Interviewer: One lysine stands out on the target, small ribosomal subunit protein bS20 from the PVC group: it ends a helix and meets both chains of the starting antibody Fv.

The target is: MPHHQAQKKSLRQDAKRYERNRSAKSRVRTLEKKLRATLAKGDVEGARAQFKDVQKALDHAKSRKLLKAETVSRKKGQLAKHVNALAASSAQ

The starting Fv is: VH: QVQLQQSGAELVRPGTSVKMSCKAAGYNFKNHFMGWIKQRPGHGLEWIGDIFPASGLINYNEKFKVKATLTADTSSVTAYMQLSSLTSEDSAIYYCTRGQGRLIAYWGQGTLVTVSA VL: DIVMTQSPSSLAMSVGQKVTLSCKSSQSLFYSRDGKNLLAWYQQKPGQSPKMLVYFASTRDSGVPDRFIGSGSGTDFTLTISSVQAEDLADYFCQQSDDLPFTFGAGTKLELK

Designer: That is K41. Target residues carry no prefix, while H: and L: mark the binder's heavy and light chains, each numbered sequentially. Every structure and binding effect here comes from computation, not measurement. Each candidate is built on the baseline, the best design so far.

Interviewer: Tell me whether Y to H at position L:31 affects binding.

Designer: It seems to: predicted binding weakens sharply. This CDR-L1 tyrosine lies against K41 and D43 and hydrogen bonds to D43. The histidine variant cannot be placed reliably on the target, so I can only infer that the shorter side chain fails to replace those contacts.

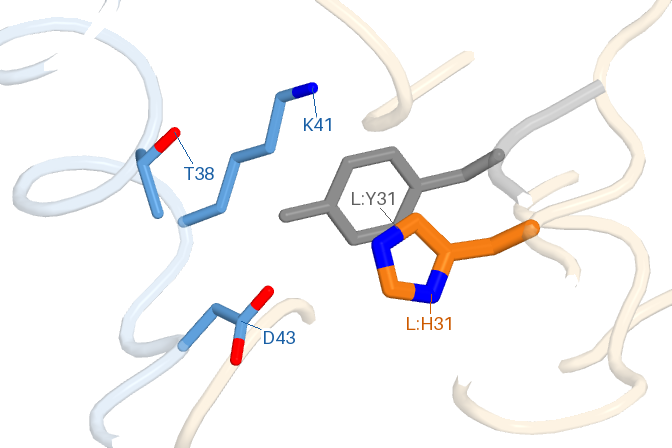
Y to H at position L:31, with the old side chain gray, the new one orange, and target T38, K41 and D43 blue. Dashes in these pictures mark polar contacts in a single prediction; only those that persist from model to model count as bonds in the text.

Interviewer: If the binder carries R to G at position L:33 and D to T at position L:98, does binding get stronger?

Designer: No, it is predicted to weaken. L:R33 gives up its salt bridge to D43 and its contacts with E45 and G46. In CDR-L3, L:T98 keeps the backbone hydrogen bond to K41 but cannot pair with its charge. Either lost salt bridge could matter.

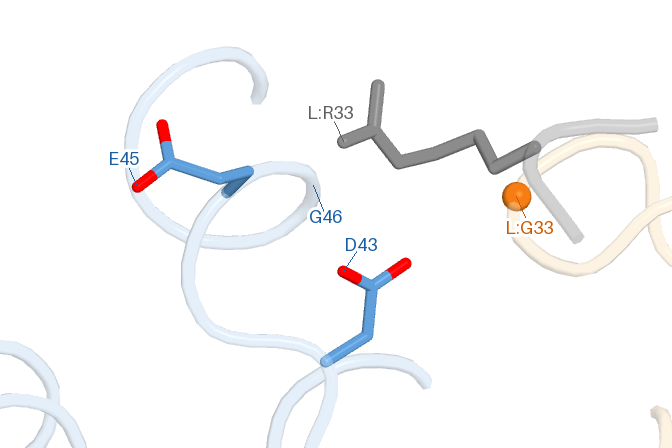
R to G at position L:33, with target D43, E45 and G46.

Interviewer: True or false: S to F at position L:97 costs some binding.

Designer: True, the prediction is a loss. Both residues only graze K41, but H:R102 loses its hydrogen bond to the K41 backbone and L:R33 leaves E45. The bulky ring may disturb neighbouring loops.

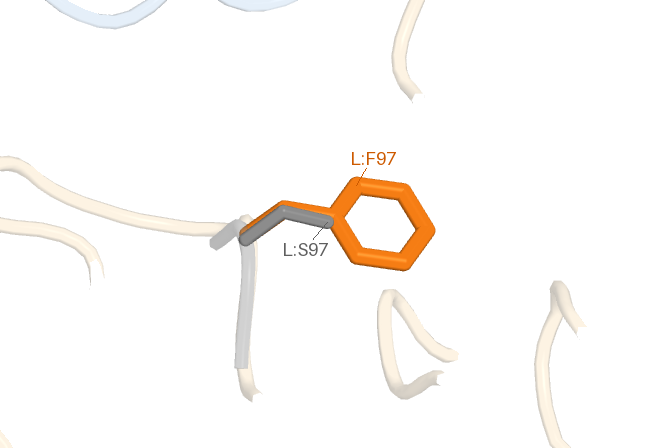
S to F at position L:97, with no target residue near enough to draw.

Interviewer: Where does a candidate with F to Y at position H:33 and G to P at position H:101 land relative to the baseline?

Designer: Above it in predicted binding, so both mutations carry forward. In CDR-H1, H:Y33 keeps the ring's contacts with L39 and A40 and adds a hydrogen bond to the target histidine H82. H:P101, like the glycine, only skims A40, K41 and G42, though it may stiffen CDR-H3. The gain comes despite H:R102 losing its salt bridge to D43. The new hydroxyl is a plausible cause, but the mutations aren't separated.

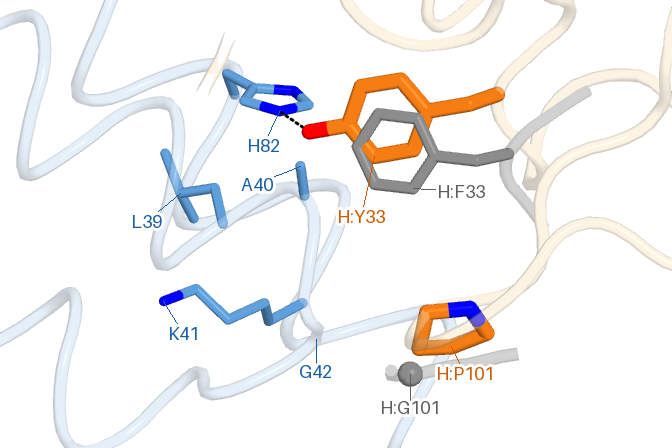
F to Y at position H:33 and G to P at position H:101, with target L39, A40, K41, G42 and H82.

Interviewer: What's the verdict on Y to V at position L:31, D to E at position L:99 and L to N at position L:100?

Designer: Unfavourable, with weaker modelled binding. Valine loses D43 and only brushes K41. L:N100 gives up the leucine's packing against R36 and A37 and its backbone hydrogen bond to K33, while L:E99 finds no lasting partner. The cost may be shared between both light-chain loops.

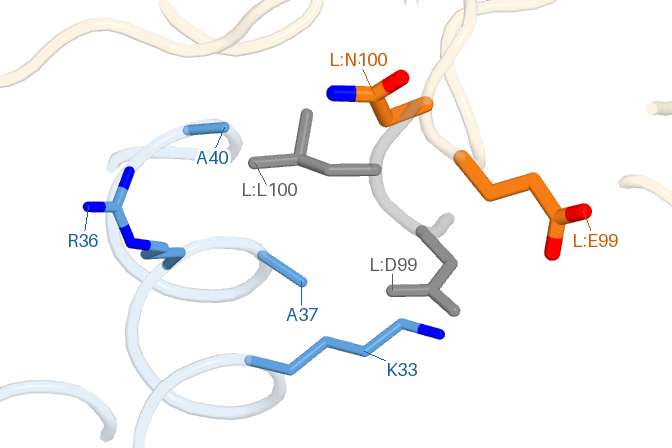
L to N at position L:100 and D to E at position L:99, with target K33, R36, A37 and A40.

Interviewer: How's binding affected by Y to S at position H:33, S to Q at position H:55 and R to S at position H:102?

Designer: Very negatively, by prediction. H:S33 loses the tyrosine's hold on L39, A40 and H82, and H:Q55 in CDR-H2 loses the serine's hydrogen bond to H82. H:R102 makes only glancing contact in this baseline, so I suspect the other two mutations more.

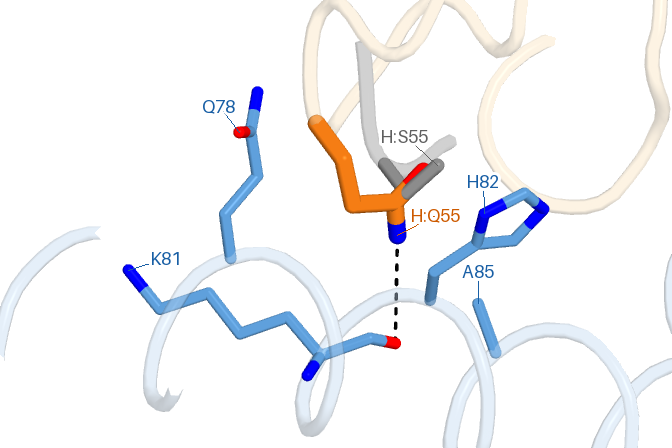
S to Q at position H:55, with target Q78, K81, H82 and A85.

Interviewer: Tell me whether I to M at position H:58 with Y to L at position L:31 affects binding.

Designer: It seems to: computed binding drops steeply. H:58 bonds to R36 through its backbone, which methionine preserves. L:L31 loses the hydrogen bond to D43 and most contact with K41 and D43, suggesting that hydrophobic bulk cannot stand in for tyrosine.

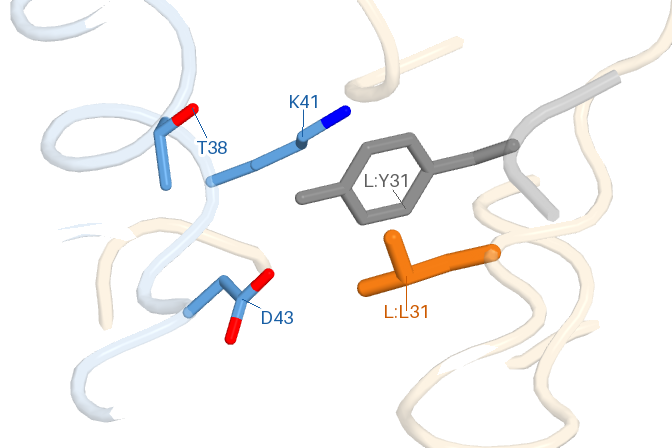
Y to L at position L:31, with target T38, K41 and D43.

Interviewer: With L to M at position H:57, would binding get stronger?

Designer: Yes, it is expected to, and this becomes the baseline. The CDR-H2 leucine rests against R36 and H82. Methionine keeps H82 and trades R36 for Q78 and L79. Its longer, unbranched side chain probably fits better along that helix.

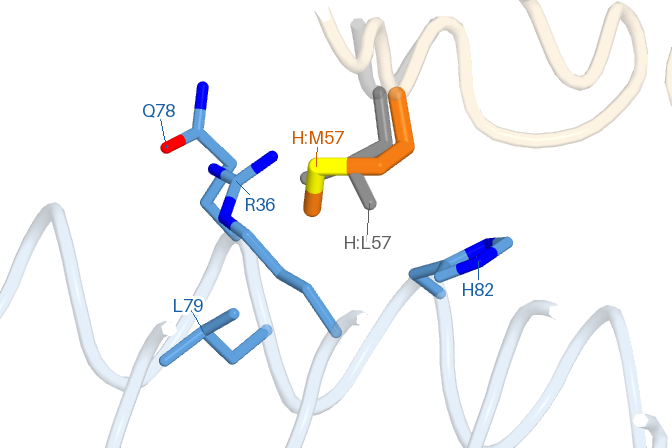
L to M at position H:57, with target R36, Q78, L79 and H82.

Interviewer: True or false: F to L at position H:52, Y to R at position L:31 and R to I at position L:33 together cost binding.

Designer: True, and the predicted loss is large. They remove the ring covering H82, A85 and L86, along with both light-chain partners of D43. No trustworthy bound arrangement emerges, so I cannot describe new contacts or divide the blame.

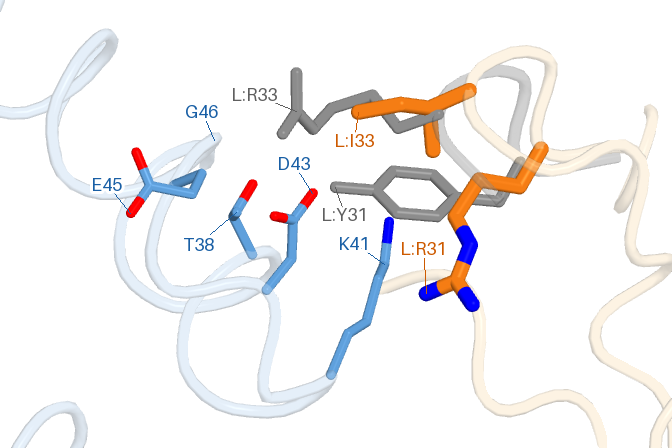
Y to R at position L:31 and R to I at position L:33, overlaid on the earlier design's pose, with target T38, K41, D43, E45 and G46.

Interviewer: Where do S to K at position H:55, M to L at position H:57 and P to G at position H:101 leave the design?

Designer: Far below the baseline in the prediction, with the binder shifted. H:K55 loses K81 and H82, perhaps repelled by K81. H:L57 touches K81 and H82 but misses Q78 and L79. H:G101 gains a backbone hydrogen bond to S89, yet H:Y33 comes off L39 and A40.

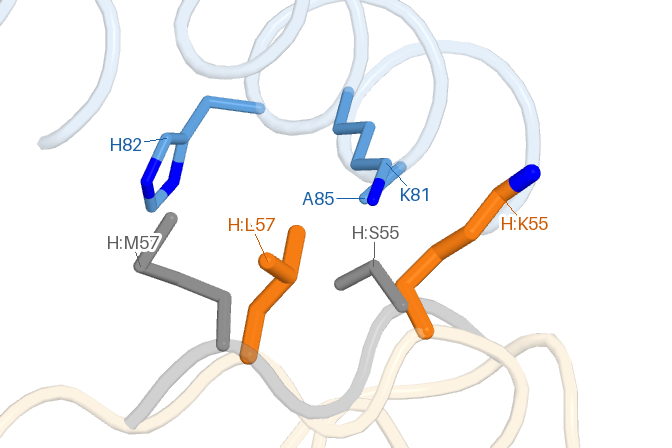
M to L at position H:57 and S to K at position H:55, with the old binder overlaid on the new pose beside target K81, H82 and A85.

Interviewer: What's the verdict on G to R at position H:99?

Designer: Neutral. Predicted binding is about the same, so the baseline stays. Glycine has no stable contact, whereas arginine reaches from CDR-H3 to touch A40 and hydrogen bond to its backbone. The cost of confining a long, charged side chain may cancel that gain.

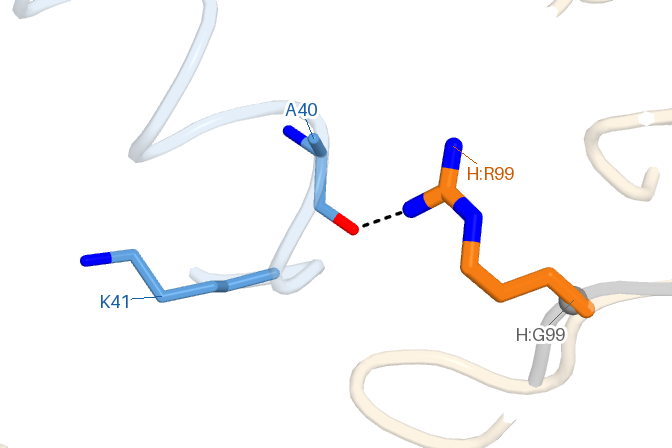
G to R at position H:99, with target A40 and K41.

Interviewer: How's binding affected by Y to F at position H:33, Y to L at position L:31 and R to S at position L:33?

Designer: Negatively, with a large computed drop. H:F33 still covers L39 and A40 but has no hydroxyl for H82. The light-chain mutations remove the hydrogen bond and salt bridge to D43. Polar anchors go on both sides of the site, and new H:R102 contacts with K41 and D43 apparently cannot compensate.

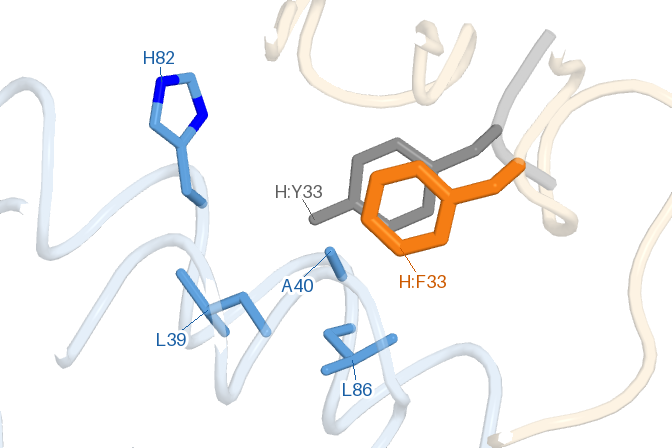
Y to F at position H:33, with target L39, A40, H82 and L86.

Interviewer: Tell me whether N to M at position H:59, G to R at position H:99 and L to N at position L:38 affect binding.

Designer: They seem to: predicted binding improves, and all three carry forward. H:M59 exchanges a hydrogen bond to R36 for packing across R36, L39 and A40, a patch with nonpolar surface that should suit methionine. H:R99 bonds to the A40 backbone, while L:N38 mostly releases K41. Nearby, H:Y33 gains a hydrogen bond to the L39 backbone and L:F102 meets A40, though L:D98 loses its salt bridge. Since the arginine alone is neutral, the gain seems to need at least one of the other mutations.

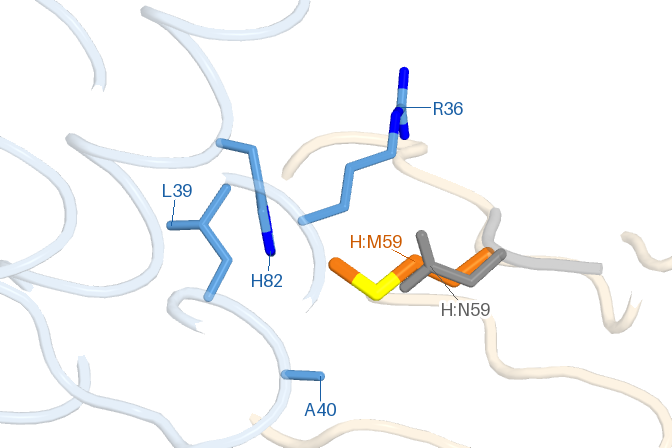
N to M at position H:59, with target R36, L39, A40 and H82.

Interviewer: If the binder carries Y to N at position H:33 and L to Y at position L:100, does it bind more strongly?

Designer: No, modelled binding weakens. H:N33 loses L39, A40 and H82. L:Y100 supplies its own hydrogen bond to H82, but the binder moves and H:F52 leaves H82 and L86. Reaching the histidine from another loop doesn't appear to make up the loss.

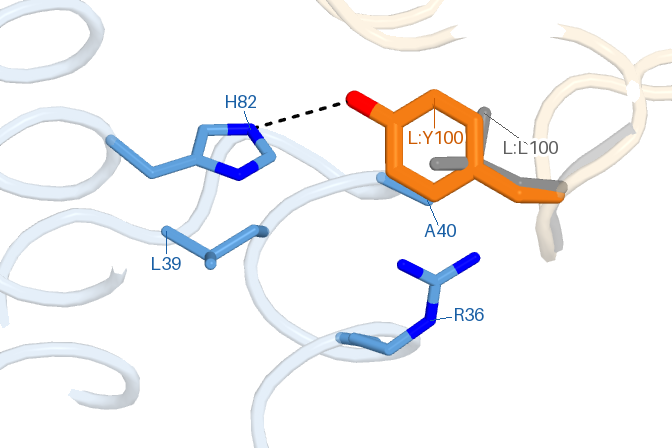
L to Y at position L:100, with the old binder overlaid on the new pose beside target R36, L39, A40 and H82.

Interviewer: True or false: N to G at position H:31, R to D at position H:102 and L to V at position L:100 cost binding.

Designer: True, some predicted binding is lost. H:G31 swaps packing against S89 for a backbone hydrogen bond. H:D102 still touches K41 but no longer bonds to its backbone. L:V100 gains a backbone hydrogen bond to K33 but loses R36, A37 and A40. Those losses seem to outweigh new salt bridges from L:D98 to K41 and L:D99 to K33.

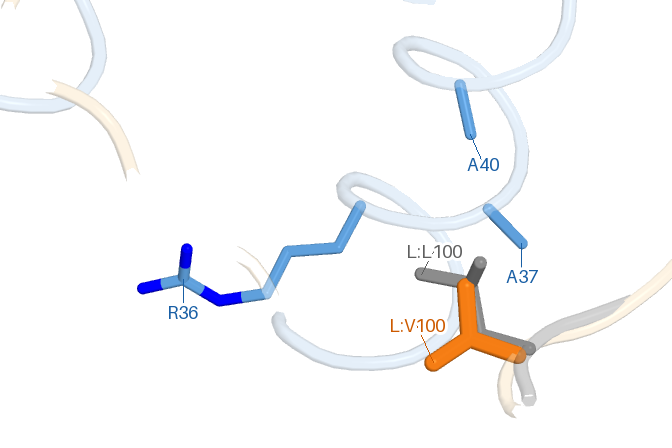
L to V at position L:100, with target R36, A37 and A40.

Interviewer: Where does F to M at position L:102 land?

Designer: On par in the prediction, so it isn't kept. The CDR-L3 phenylalanine touches A40 and methionine makes no persistent contact, which suggests that this contact contributes little.

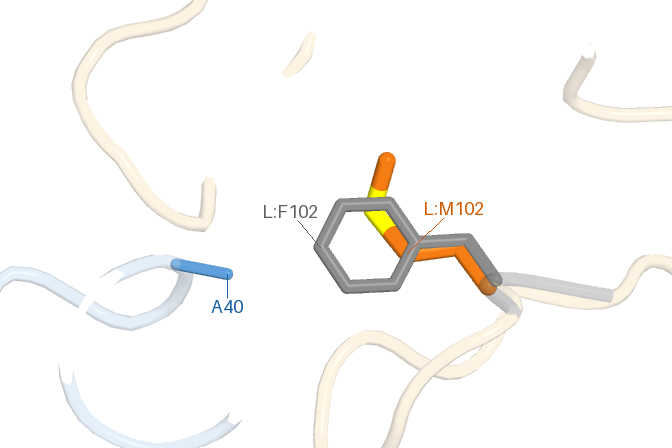
F to M at position L:102, with target A40.

Interviewer: What's the verdict on S to N at position H:55 and R to K at position L:33?

Designer: Unfavourable, with weaker expected binding. H:N55 hydrogen bonds to K81 instead of H82. L:K33 keeps the D43 salt bridge but loses the arginine's packing against D43 and G46. The binder also shifts, taking H:Y33 away from L39 and A40, so shape seems to matter even when polarity and charge are preserved.

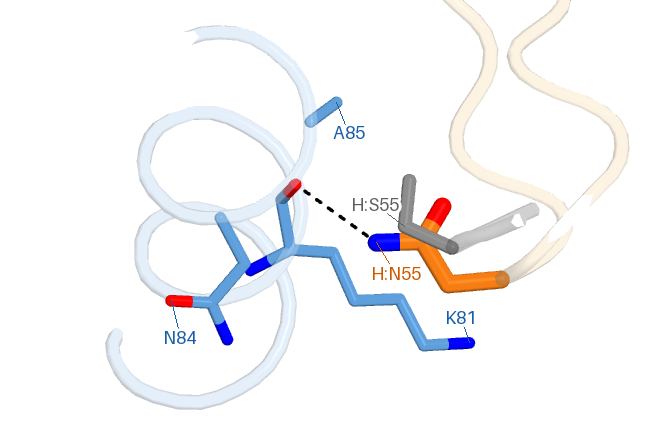
S to N at position H:55, with the old binder overlaid on the new pose beside target K81, N84 and A85.

Interviewer: Which design comes out best overall?

Designer: The one that adds H:Y33, H:M57, H:M59, H:R99, H:P101 and L:N38, which is predicted to bind far better than the start, with a confidently modelled interface.

Its sequence is: VH: QVQLQQSGAELVRPGTSVKMSCKAAGYNFKNHYMGWIKQRPGHGLEWIGDIFPASGMIMYNEKFKVKATLTADTSSVTAYMQLSSLTSEDSAIYYCTRRQPRLIAYWGQGTLVTVSA VL: DIVMTQSPSSLAMSVGQKVTLSCKSSQSLFYSRDGKNNLAWYQQKPGQSPKMLVYFASTRDSGVPDRFIGSGSGTDFTLTISSVQAEDLADYFCQQSDDLPFTFGAGTKLELK

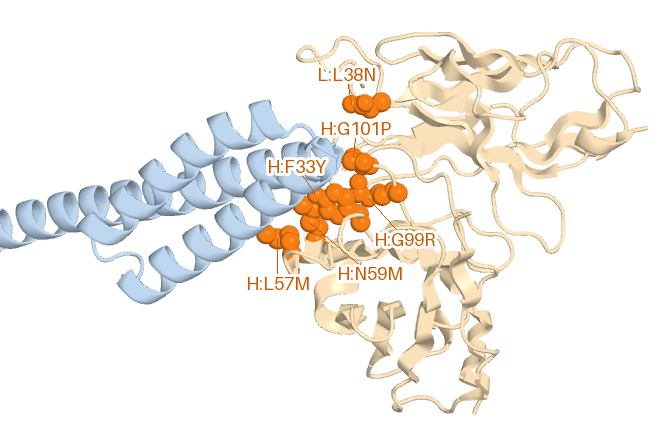
The whole final complex, with the target pale blue, the binder pale orange and side chains that differ from the start as orange spheres.

Interviewer: So what does this target want from a binder?

Designer: Around K41 and D43, the predictions favor tyrosine at L:31 for its ring and hydroxyl, and arginine at L:33 for charge and packing. Around H82, they favor hydrogen bonds from tyrosine at H:33 and a small serine at H:55, beside an aromatic H:F52 and a flexible H:M57. Between R36 and A40, they favor nonpolar packing from H:M59 and L:L100, while the CDR-H3 arginines bond to the backbone of A40 and K41.

Among these, only L:Y31 and H:M57 are supported by single mutations, so the other preferences are less certain. The predictions argue against replacing L:Y31, shrinking H:Y33, enlarging H:S55 or crowding L:97, and against new contacts that pull the binder away from L39, A40 and H82.